The binder covers a surface of helices and loops where aromatic and aliphatic side chains lie among charged ones. That surface belongs to a type IV toxin-antitoxin system AbiEi family antitoxin domain-containing protein from Verrucomicrobium sp. 3C.

Target sequence: MNAIRVYAKLSSLRWPLFSTRDAAAICGMTIKAASKALSRFAAEGLLTRMVRGFWVVIPDRLSDLSLAEPLIGMPSYVSLLSALSFHGMITQVPQDVYSMTVGRSRKIDTPEGVYAFHHCEPDWFFGFDLPTENPWLKIATPEKALLDVFYLRRFTRRLEFSALPEVDLPKGFSWNRLRSWAKRKGLLAHVDDFERKQAASEGCLGHCL

Starting minibinder, 76 residues: MSEEEEFKKESRDGLILSILYMAFYKLARIAFRGDSEKIGRFRKELKELIEESLKKNLSYDEIYEKAFELFLKFVQ

Structure prediction before any mutation:
């Protein structure tokens, strides 16, 4: 199979992430031959080596968030600052892709950026949507993205969780949902503090204008 | 259904979705190598099967068995 047919076959799979072994099997070639072909495609900018032995075809830019779960290999969803940014709740675009996982906390470095995973208890693995037909693209709701920040504050004082930037609440944001979910893990005090800060920010805006 | 039971169902459903999609996706990549159309069709049908089964509140084992039956149909 020539290089053009190899690339066409791999790009048509609509897979978020594939291994060198996957490519070899799909294209009917040795792992050594597949590795050489994939390295050539990467050098030409047609695909990216995400981590050792794993690749993604670049044209699917919207799938960057969908790569998180396949990369970690454990149930996960995009949350925290990444989900807040996705919903337009903050103006900052985080450098890392932040996810919650039932697996162990870890970071995975890739050429496209860092994928950071934070452990959550299995009974906290909810409150996300699938915005596309891609089952690997899971994104926390506005309410759950905030609650995941509060949830992690209980375990760490790291700067990325200790101070949220200014947060704009999107249309359809539900305080009732936020509080209902917060009760499950004793996070109501964090919600009360957040609500108070939101009210002070509105008063400051009116005062400063 | 109580508020507690709804939360447990949401967590259970989210985990089942993640575990089964990942498991059968990997299985399909191995078993159907070289047939990208078959892999794509299987993935779409698997997603629909799991989502429908979760709406019917089927157990993990019941959904696994249905997913495996679907997989076997694609193996022929």
């Amino acid at each position: 199979m020539n290089a053009i047919r190899v690339y066409a076959k791999l790009s048509s799979l609509r897979w978020p992430l594939f291994s060198t072994r996957d490519a070899a099997a799909i294209c009917g070639m040795t792992i050594k031959a597949a590795s050489k072909a994939l390295s050539r495609f990467a050098a030409e900018g047609l695909l990216t080596r995400m981590v050792r032995g794993f690749w993604v075809v670049i044209p699917d830019r919207l799938s960057d968030l969908s790569l998180a779960e396949p990369l970690i290999g454990m149930p996960s969803y995009v949350s925290l600052l990444s989900a807040l940014s996705f919903h337009g709740m903050i103006t900052q675009v985080p450098q890392d892709v932040y996810s919650m996982t039932v697996g162990r906390s870890r970071k995975i470095d890739t050429p496209e950026g860092v994928y950071a995973f934070h452990h959550c208890e299995p009974d906290w693995f909810f409150g996300f949507d699938l915005p596309t037909e891609n089952p690997w693209l899971k994104i926390a709701t506005p309410e759950k993205a905030l609650l995941d920040v509060f949830y992690l504050r209980r375990f760490t004082r790291r700067l990325e969780f200790s101070a949220l930037p200014e947060v704009d609440l999107p249309k359809g944001f539900s305080w009732n949902r936020l509080r209902s979910w917060a009760k499950r893990k004793g996070l109501l005090a964090h919600v009360d503090d957040f609500e108070r800060k939101q009210a002070a920010s509105e008063g400051c805006l009116g005062h400063c204008l | 259904m109580s508020e507690e039971e709804e939360f447990k169902k949401e967590s259970r459903d989210g985990l089942i979705l993640s575990i089964l999609y990942m498991a059968f996706y990997k299985l399909a990549r191995i078993a159907f190598r070289g047939d990208s159309e078959k892999i794509g069709r299987f993935r779409k049908e698997l997603k629909e099967l799991i989502e429908e089964s979760l709406k019917k509140n089927l157990s993990y084992d019941e959904i696994y068995e249905k997913a495996f039956e679907l997989f076997l149909k694609f193996v022929q």

Nothing here comes from experiment; structures and binding effects alike are computational predictions. Each mutant is built on the best design so far, called the reference, and compared with it. The first reference is the starting design, which cannot be placed reliably on the target.

With M22I and S36K on the binder, predicted affinity decreases relative to the reference. The replacements put a branched side chain in helix 1 and a positive charge in helix 2. Neither design has a dependable pose, so contacts cannot explain the decline.

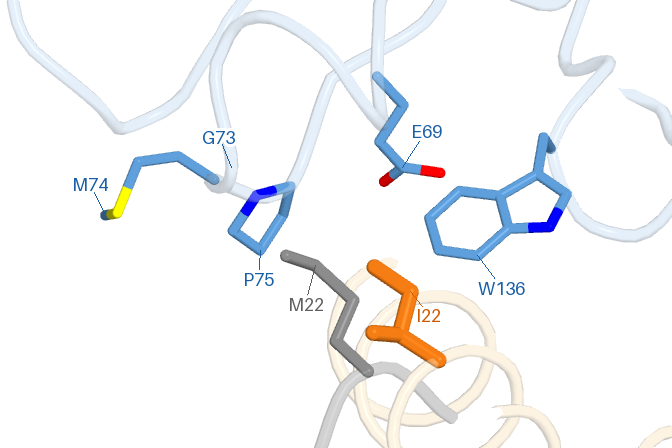
Binder replacement M22I, with the old side chain gray, the new one orange, and target E69, G73, M74, P75 and W136 blue. Dashes in these pictures mark polar contacts in a single prediction; a bond that most other predictions lack is treated as absent in the text.

Introduce S18Y and Y21A, and the result is a decline in modelled binding. Helix 1 gains an aromatic ring at one position and loses one a turn later. The pose remains uncertain, and neither replacement can be blamed alone.

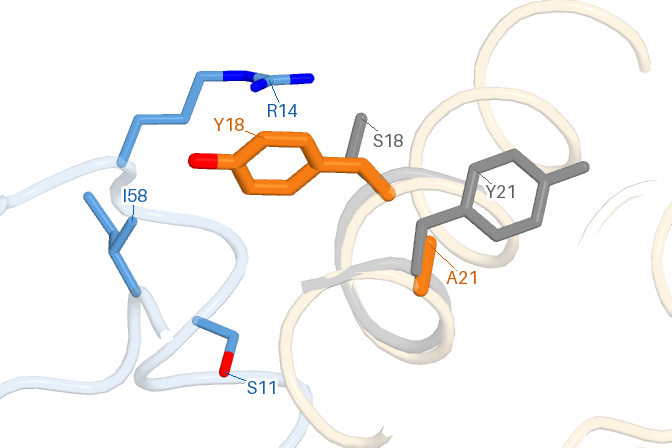
S18Y and Y21A near target S11, R14 and I58, with the old binder laid onto the new pose.

The mutant carrying F7Y and L15I is judged about equal to the reference in computed binding. It does take up a definite position: binder Y7 hydrogen-bonds to the backbone of target D123 and rests against F126 and R184, while binder I15, also in helix 1, meets target V102 and F125. The clearer pose brings no predicted advantage, and neither replacement is kept.

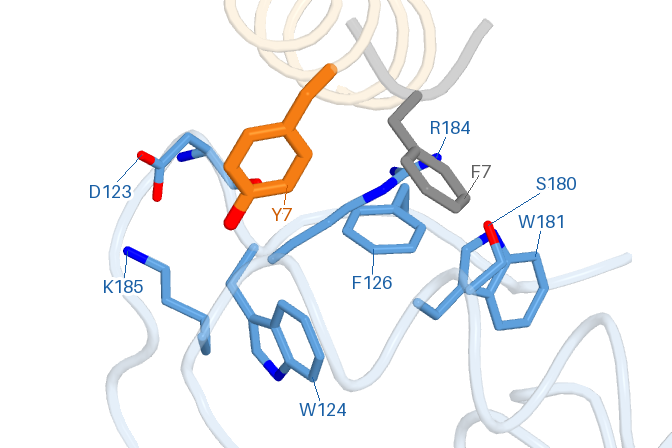
F7Y among target residues including D123, F126, W181 and R184.

The R29N mutant is expected to bind more strongly than the reference. Where the arginine had no reliable placement, the asparagine in helix 1 lies against target W15 and hydrogen-bonds to it. A short, neutral amide may suit this spot better than a long cation, since target R14 is next door. R29N is carried forward.

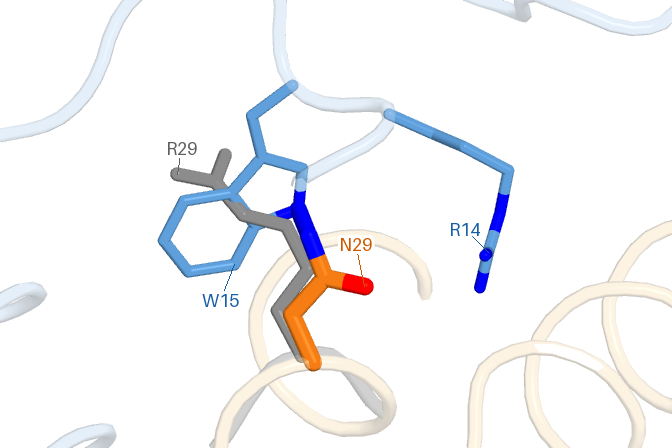
R29N beside target R14 and W15, with the old binder superimposed on the new pose.

M22W together with S36Y is predicted to be highly detrimental to binding. In the reference, binder M22 nestles against target E69, M74 and P75, and binder S36 only grazes target R14. With both enlarged, the pose becomes uncertain. Crowding at the more engaged position 22 is plausible, but the pair does not isolate it.

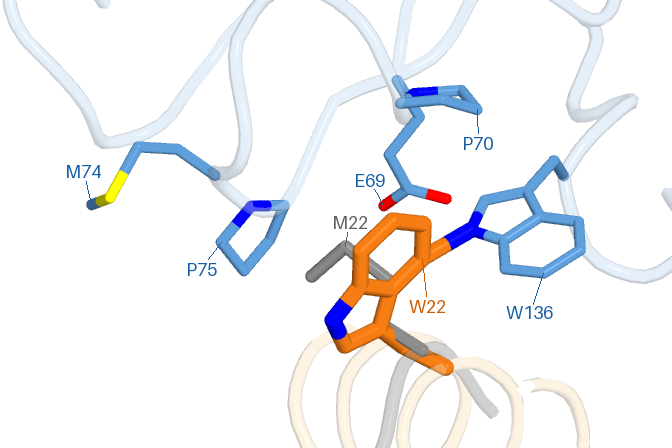
M22W with target E69, P70, M74, P75 and W136.

With N29Y, computed affinity roughly matches the reference. Tyrosine keeps the contact with target W15, adds one with L13, and hydrogen-bonds to the L13 backbone in place of W15. The position appears to accept neutral hydrogen-bonding side chains of quite different sizes. The reference retains N29.

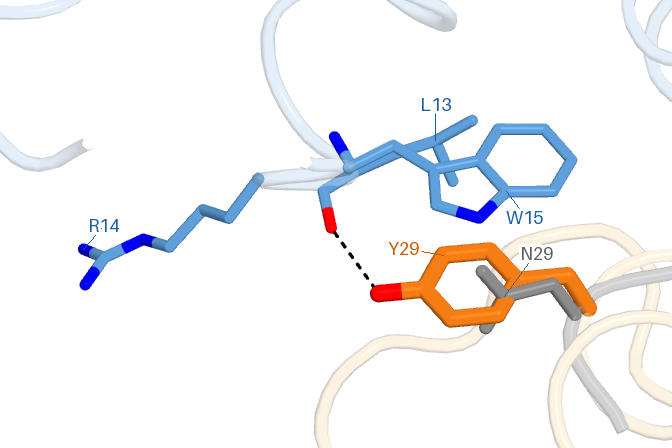
N29Y beside target L13, R14 and W15.

Introducing K26T brings a drop in predicted binding. Binder K26, in helix 1, forms a salt bridge with target D22, which a short, uncharged threonine cannot reproduce. Losing that pairing is a likely cause, though the mutant's pose is too uncertain to confirm it.

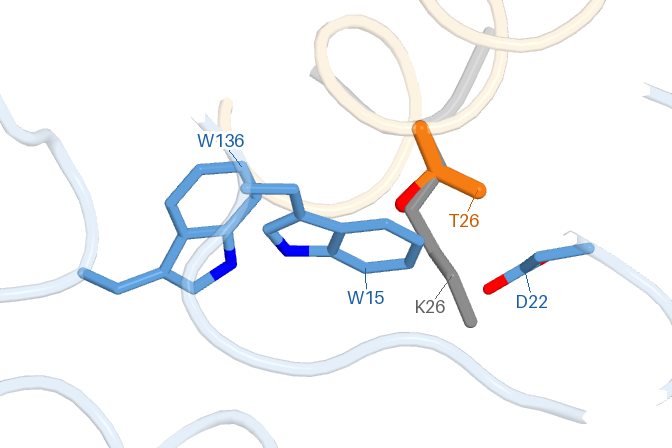
K26T with target W15, D22 and W136.

Set against the reference, M22K is judged far worse in modelled binding. The methionine's contacts with target E69, M74 and P75 give way to an unresolved pose. Lysine might seem a natural partner for E69, but the result suggests that this site depends on a nonpolar fit.

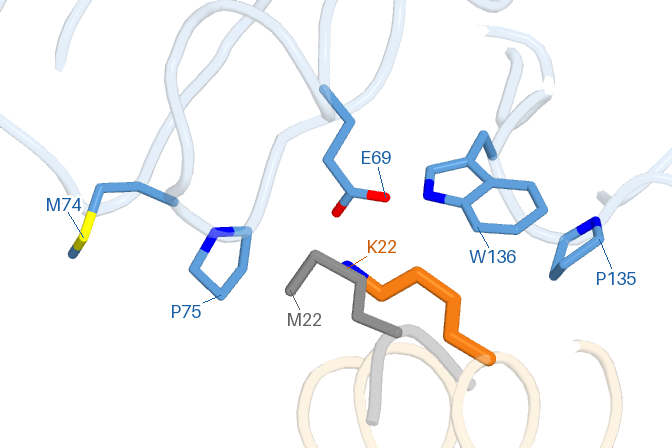
M22K with target E69, M74, P75, P135 and W136.

The S18M mutant is expected to bind much more weakly than the reference. Binder S18, in helix 1, hydrogen-bonds to target E69 and sits against P75 and F125, whereas the mutant cannot be placed with confidence. Methionine lacks the hydroxyl and probably needs more room than is available, a reading consistent with the earlier mutant containing S18Y.

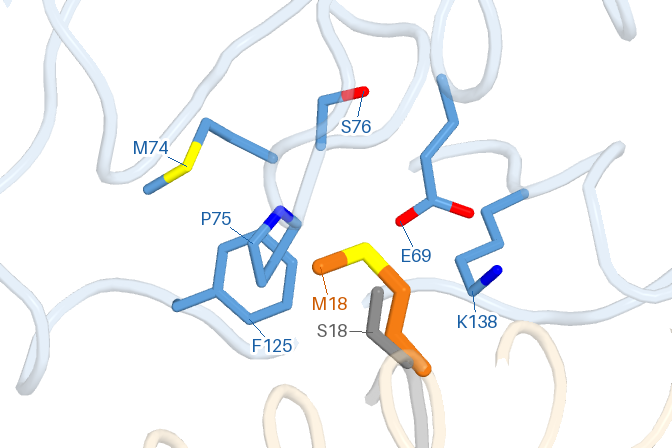
S18M laid onto the earlier design's pose, near target residues including E69, P75, F125 and K138.

E10V is predicted to be detrimental to binding. Glutamate and valine both contact target F126 from helix 1. Elsewhere, binder S11 gains a hydrogen bond to the backbone of target D123, while binder N29 loses its bond to target W15. That exchange may be unfavorable, as may valine's weaker helix preference, but the local contact explains little.

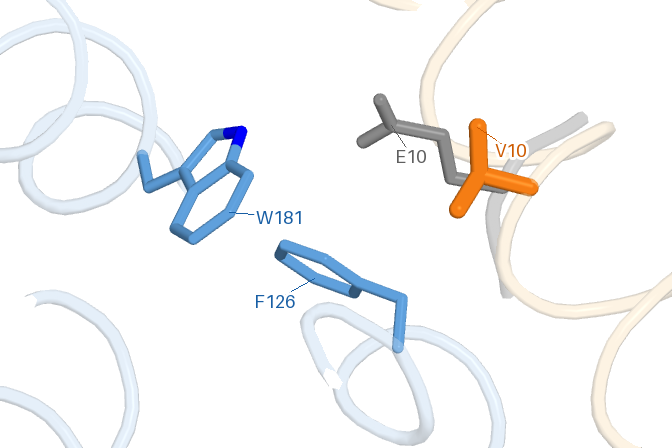
E10V beside target F126 and W181.

With E4K and R33L on the binder, computed affinity falls. Position 4, in helix 1, brushes target R184 either way. In the binder's loop, R33 contacts target I26 and lies near the like charge of K9, whereas leucine leans on target K9 and L13. Binder I30 also gains packing against target W15 and I26, but binder S18 and M22 both lose target P75, which may outweigh the relief from repulsion.

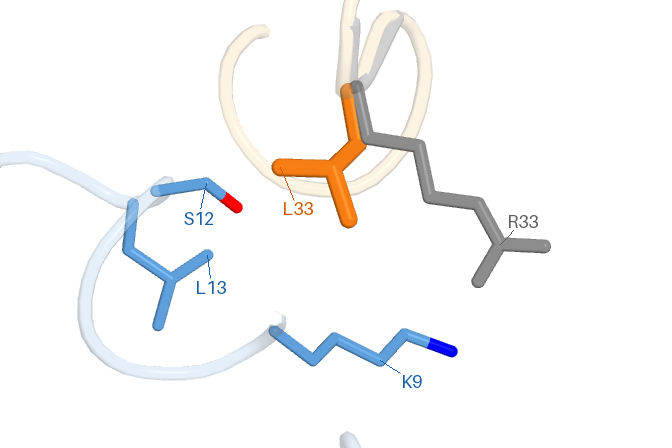
R33L near target K9, S12 and L13, with the old binder overlaid on the new pose.

Introduce S36K alone, and predicted binding declines. Lysine makes fuller contact with target R14 than serine does, but this brings two positive side chains together, and binder M22 loses touch with target P75. Either effect could contribute.

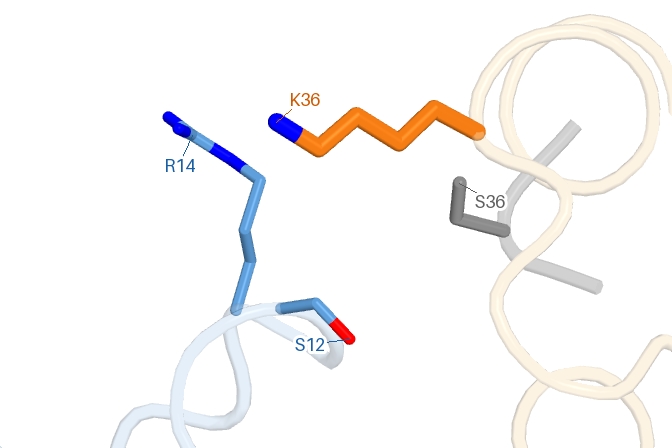
S36K beside target S12 and R14.

The mutant combining Y21F and M22F is judged worse than the reference in computed binding. Binder position 21 keeps target L130 and P135 without its hydroxyl, while position 22 leaves target E69, M74 and P75 for P70 and W136. That relocation is the likelier cause, although the two replacements are not tested apart.

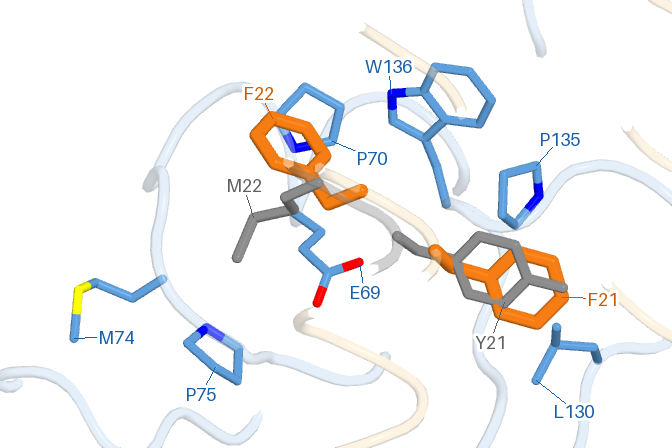
Y21F and M22F with target E69, P70, M74, P75, L130, P135 and W136.

The S11L mutant is expected to show far weaker binding than the reference. Binder S11, in helix 1, lies directly against target D123, and with leucine there no trustworthy pose emerges. The helix probably passes too close to the target here to admit a bulky nonpolar group.

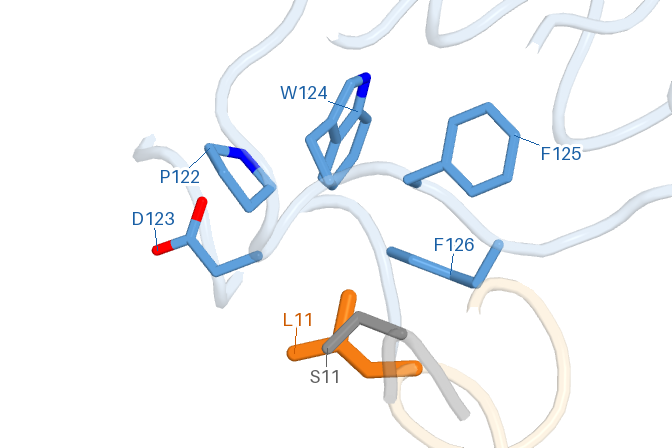
S11L with target P122, D123, W124, F125 and F126.

R43Y is predicted to be beneficial for binding. The arginine in helix 2 only skims target R14 and W15, while tyrosine settles against target P135. Aromatic rings pair well with proline, and removing a cation near R14 may help too. Binder R33 is no longer close to the like charge of target K9, although binder N29 loses its hydrogen bond to target W15. R43Y joins R29N in the reference.

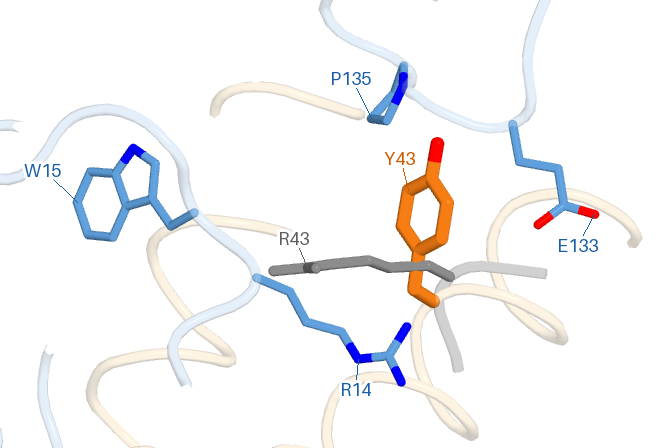
R43Y with target R14, W15, E133 and P135.

With S11A and G14S, modelled affinity increases over the reference. Binder A11 keeps the contact with target D123. One turn along helix 1, G14 scarcely reaches target F125 and F128, whereas serine fits against both and F126 as well. The backbone of binder G34 also gains a hydrogen bond to target S12. Filling a small gap and steadying the helix could both help, though the credit cannot be divided. Both replacements are kept.

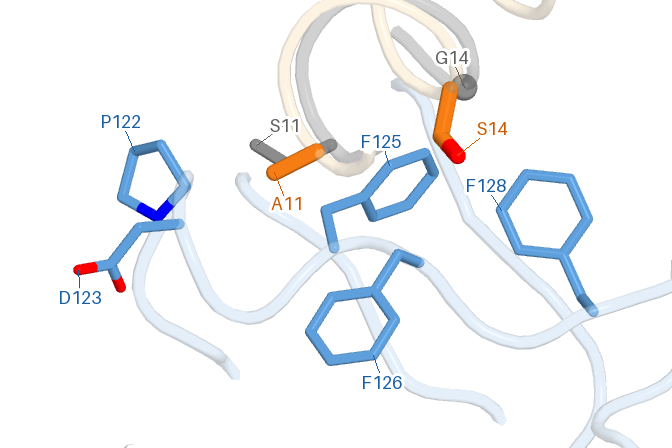
S11A and G14S with target P122, D123, F125, F126 and F128.

Introducing I30L produces no real shift in predicted binding. The isoleucine in helix 1 makes only glancing contact with target D22 and I26. Leucine engages I26 more fully, but binder R33 loses a backbone hydrogen bond to target K9. The effects may cancel, and I30 stays.

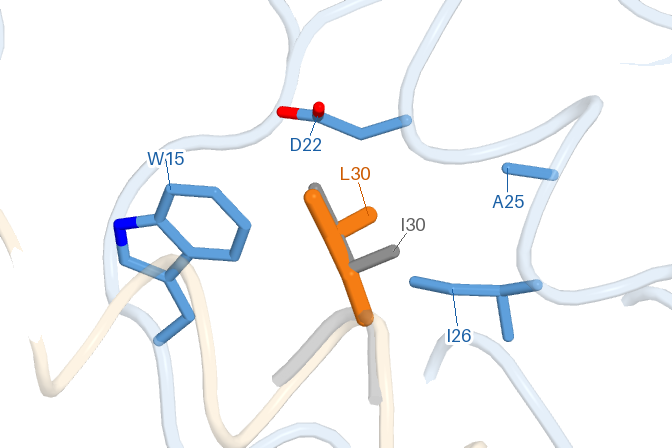
I30L with target W15, D22, A25 and I26.

The best design overall carries S11A, G14S, R29N and R43Y. It is predicted to bind far better than the starting design, with moderate confidence in its modelled interface.

Final sequence: MSEEEEFKKEARDSLILSILYMAFYKLANIAFRGDSEKIGRFYKELKELIEESLKKNLSYDEIYEKAFELFLKFVQ

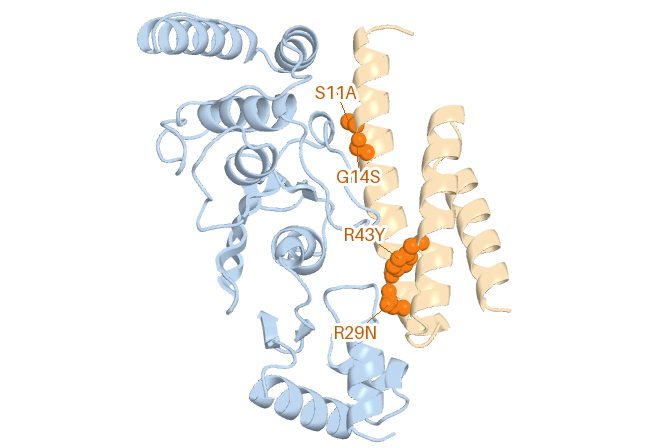
The final complex, with the target pale blue, the binder pale orange, and side chains that differ from the start as orange spheres.

The predictions favor a binder that lays one helix along this target, with small side chains where the approach is closest. Binder A11 meets target D123, binder S14 fits against target F125, F126 and F128, and binder S18 meets target P75 and F125. Larger residues surround them: binder F7 and E10 cover target F126, binder L15 reaches target P75, V102 and F125, and binder Y21 and Y25 share target P135. These surrounding positions are less well tested, and Y25 is never varied. At binder position 22, flexible, nonpolar methionine is preferred against target E69, G73 and M74. Every mutant replacing it fares worse, though only lysine is tried alone.

Around target R14 and W15, the predictions favor a neutral hydrogen-bonding residue at binder position 29, where the final asparagine bonds to the backbone of both. They prefer tyrosine to arginine at binder position 43, which ends up against target R14 and W136. They also prefer lysine to threonine at binder position 26, although its final contact is with target W15 rather than D22. The binder's loop adds backbone hydrogen bonds to target K9 and S12. The changes to avoid on the binder are valine at position 10, positive charge near target R14 at positions 29, 36 and 43, and above all bulk at 11 or 18 and lysine at 22.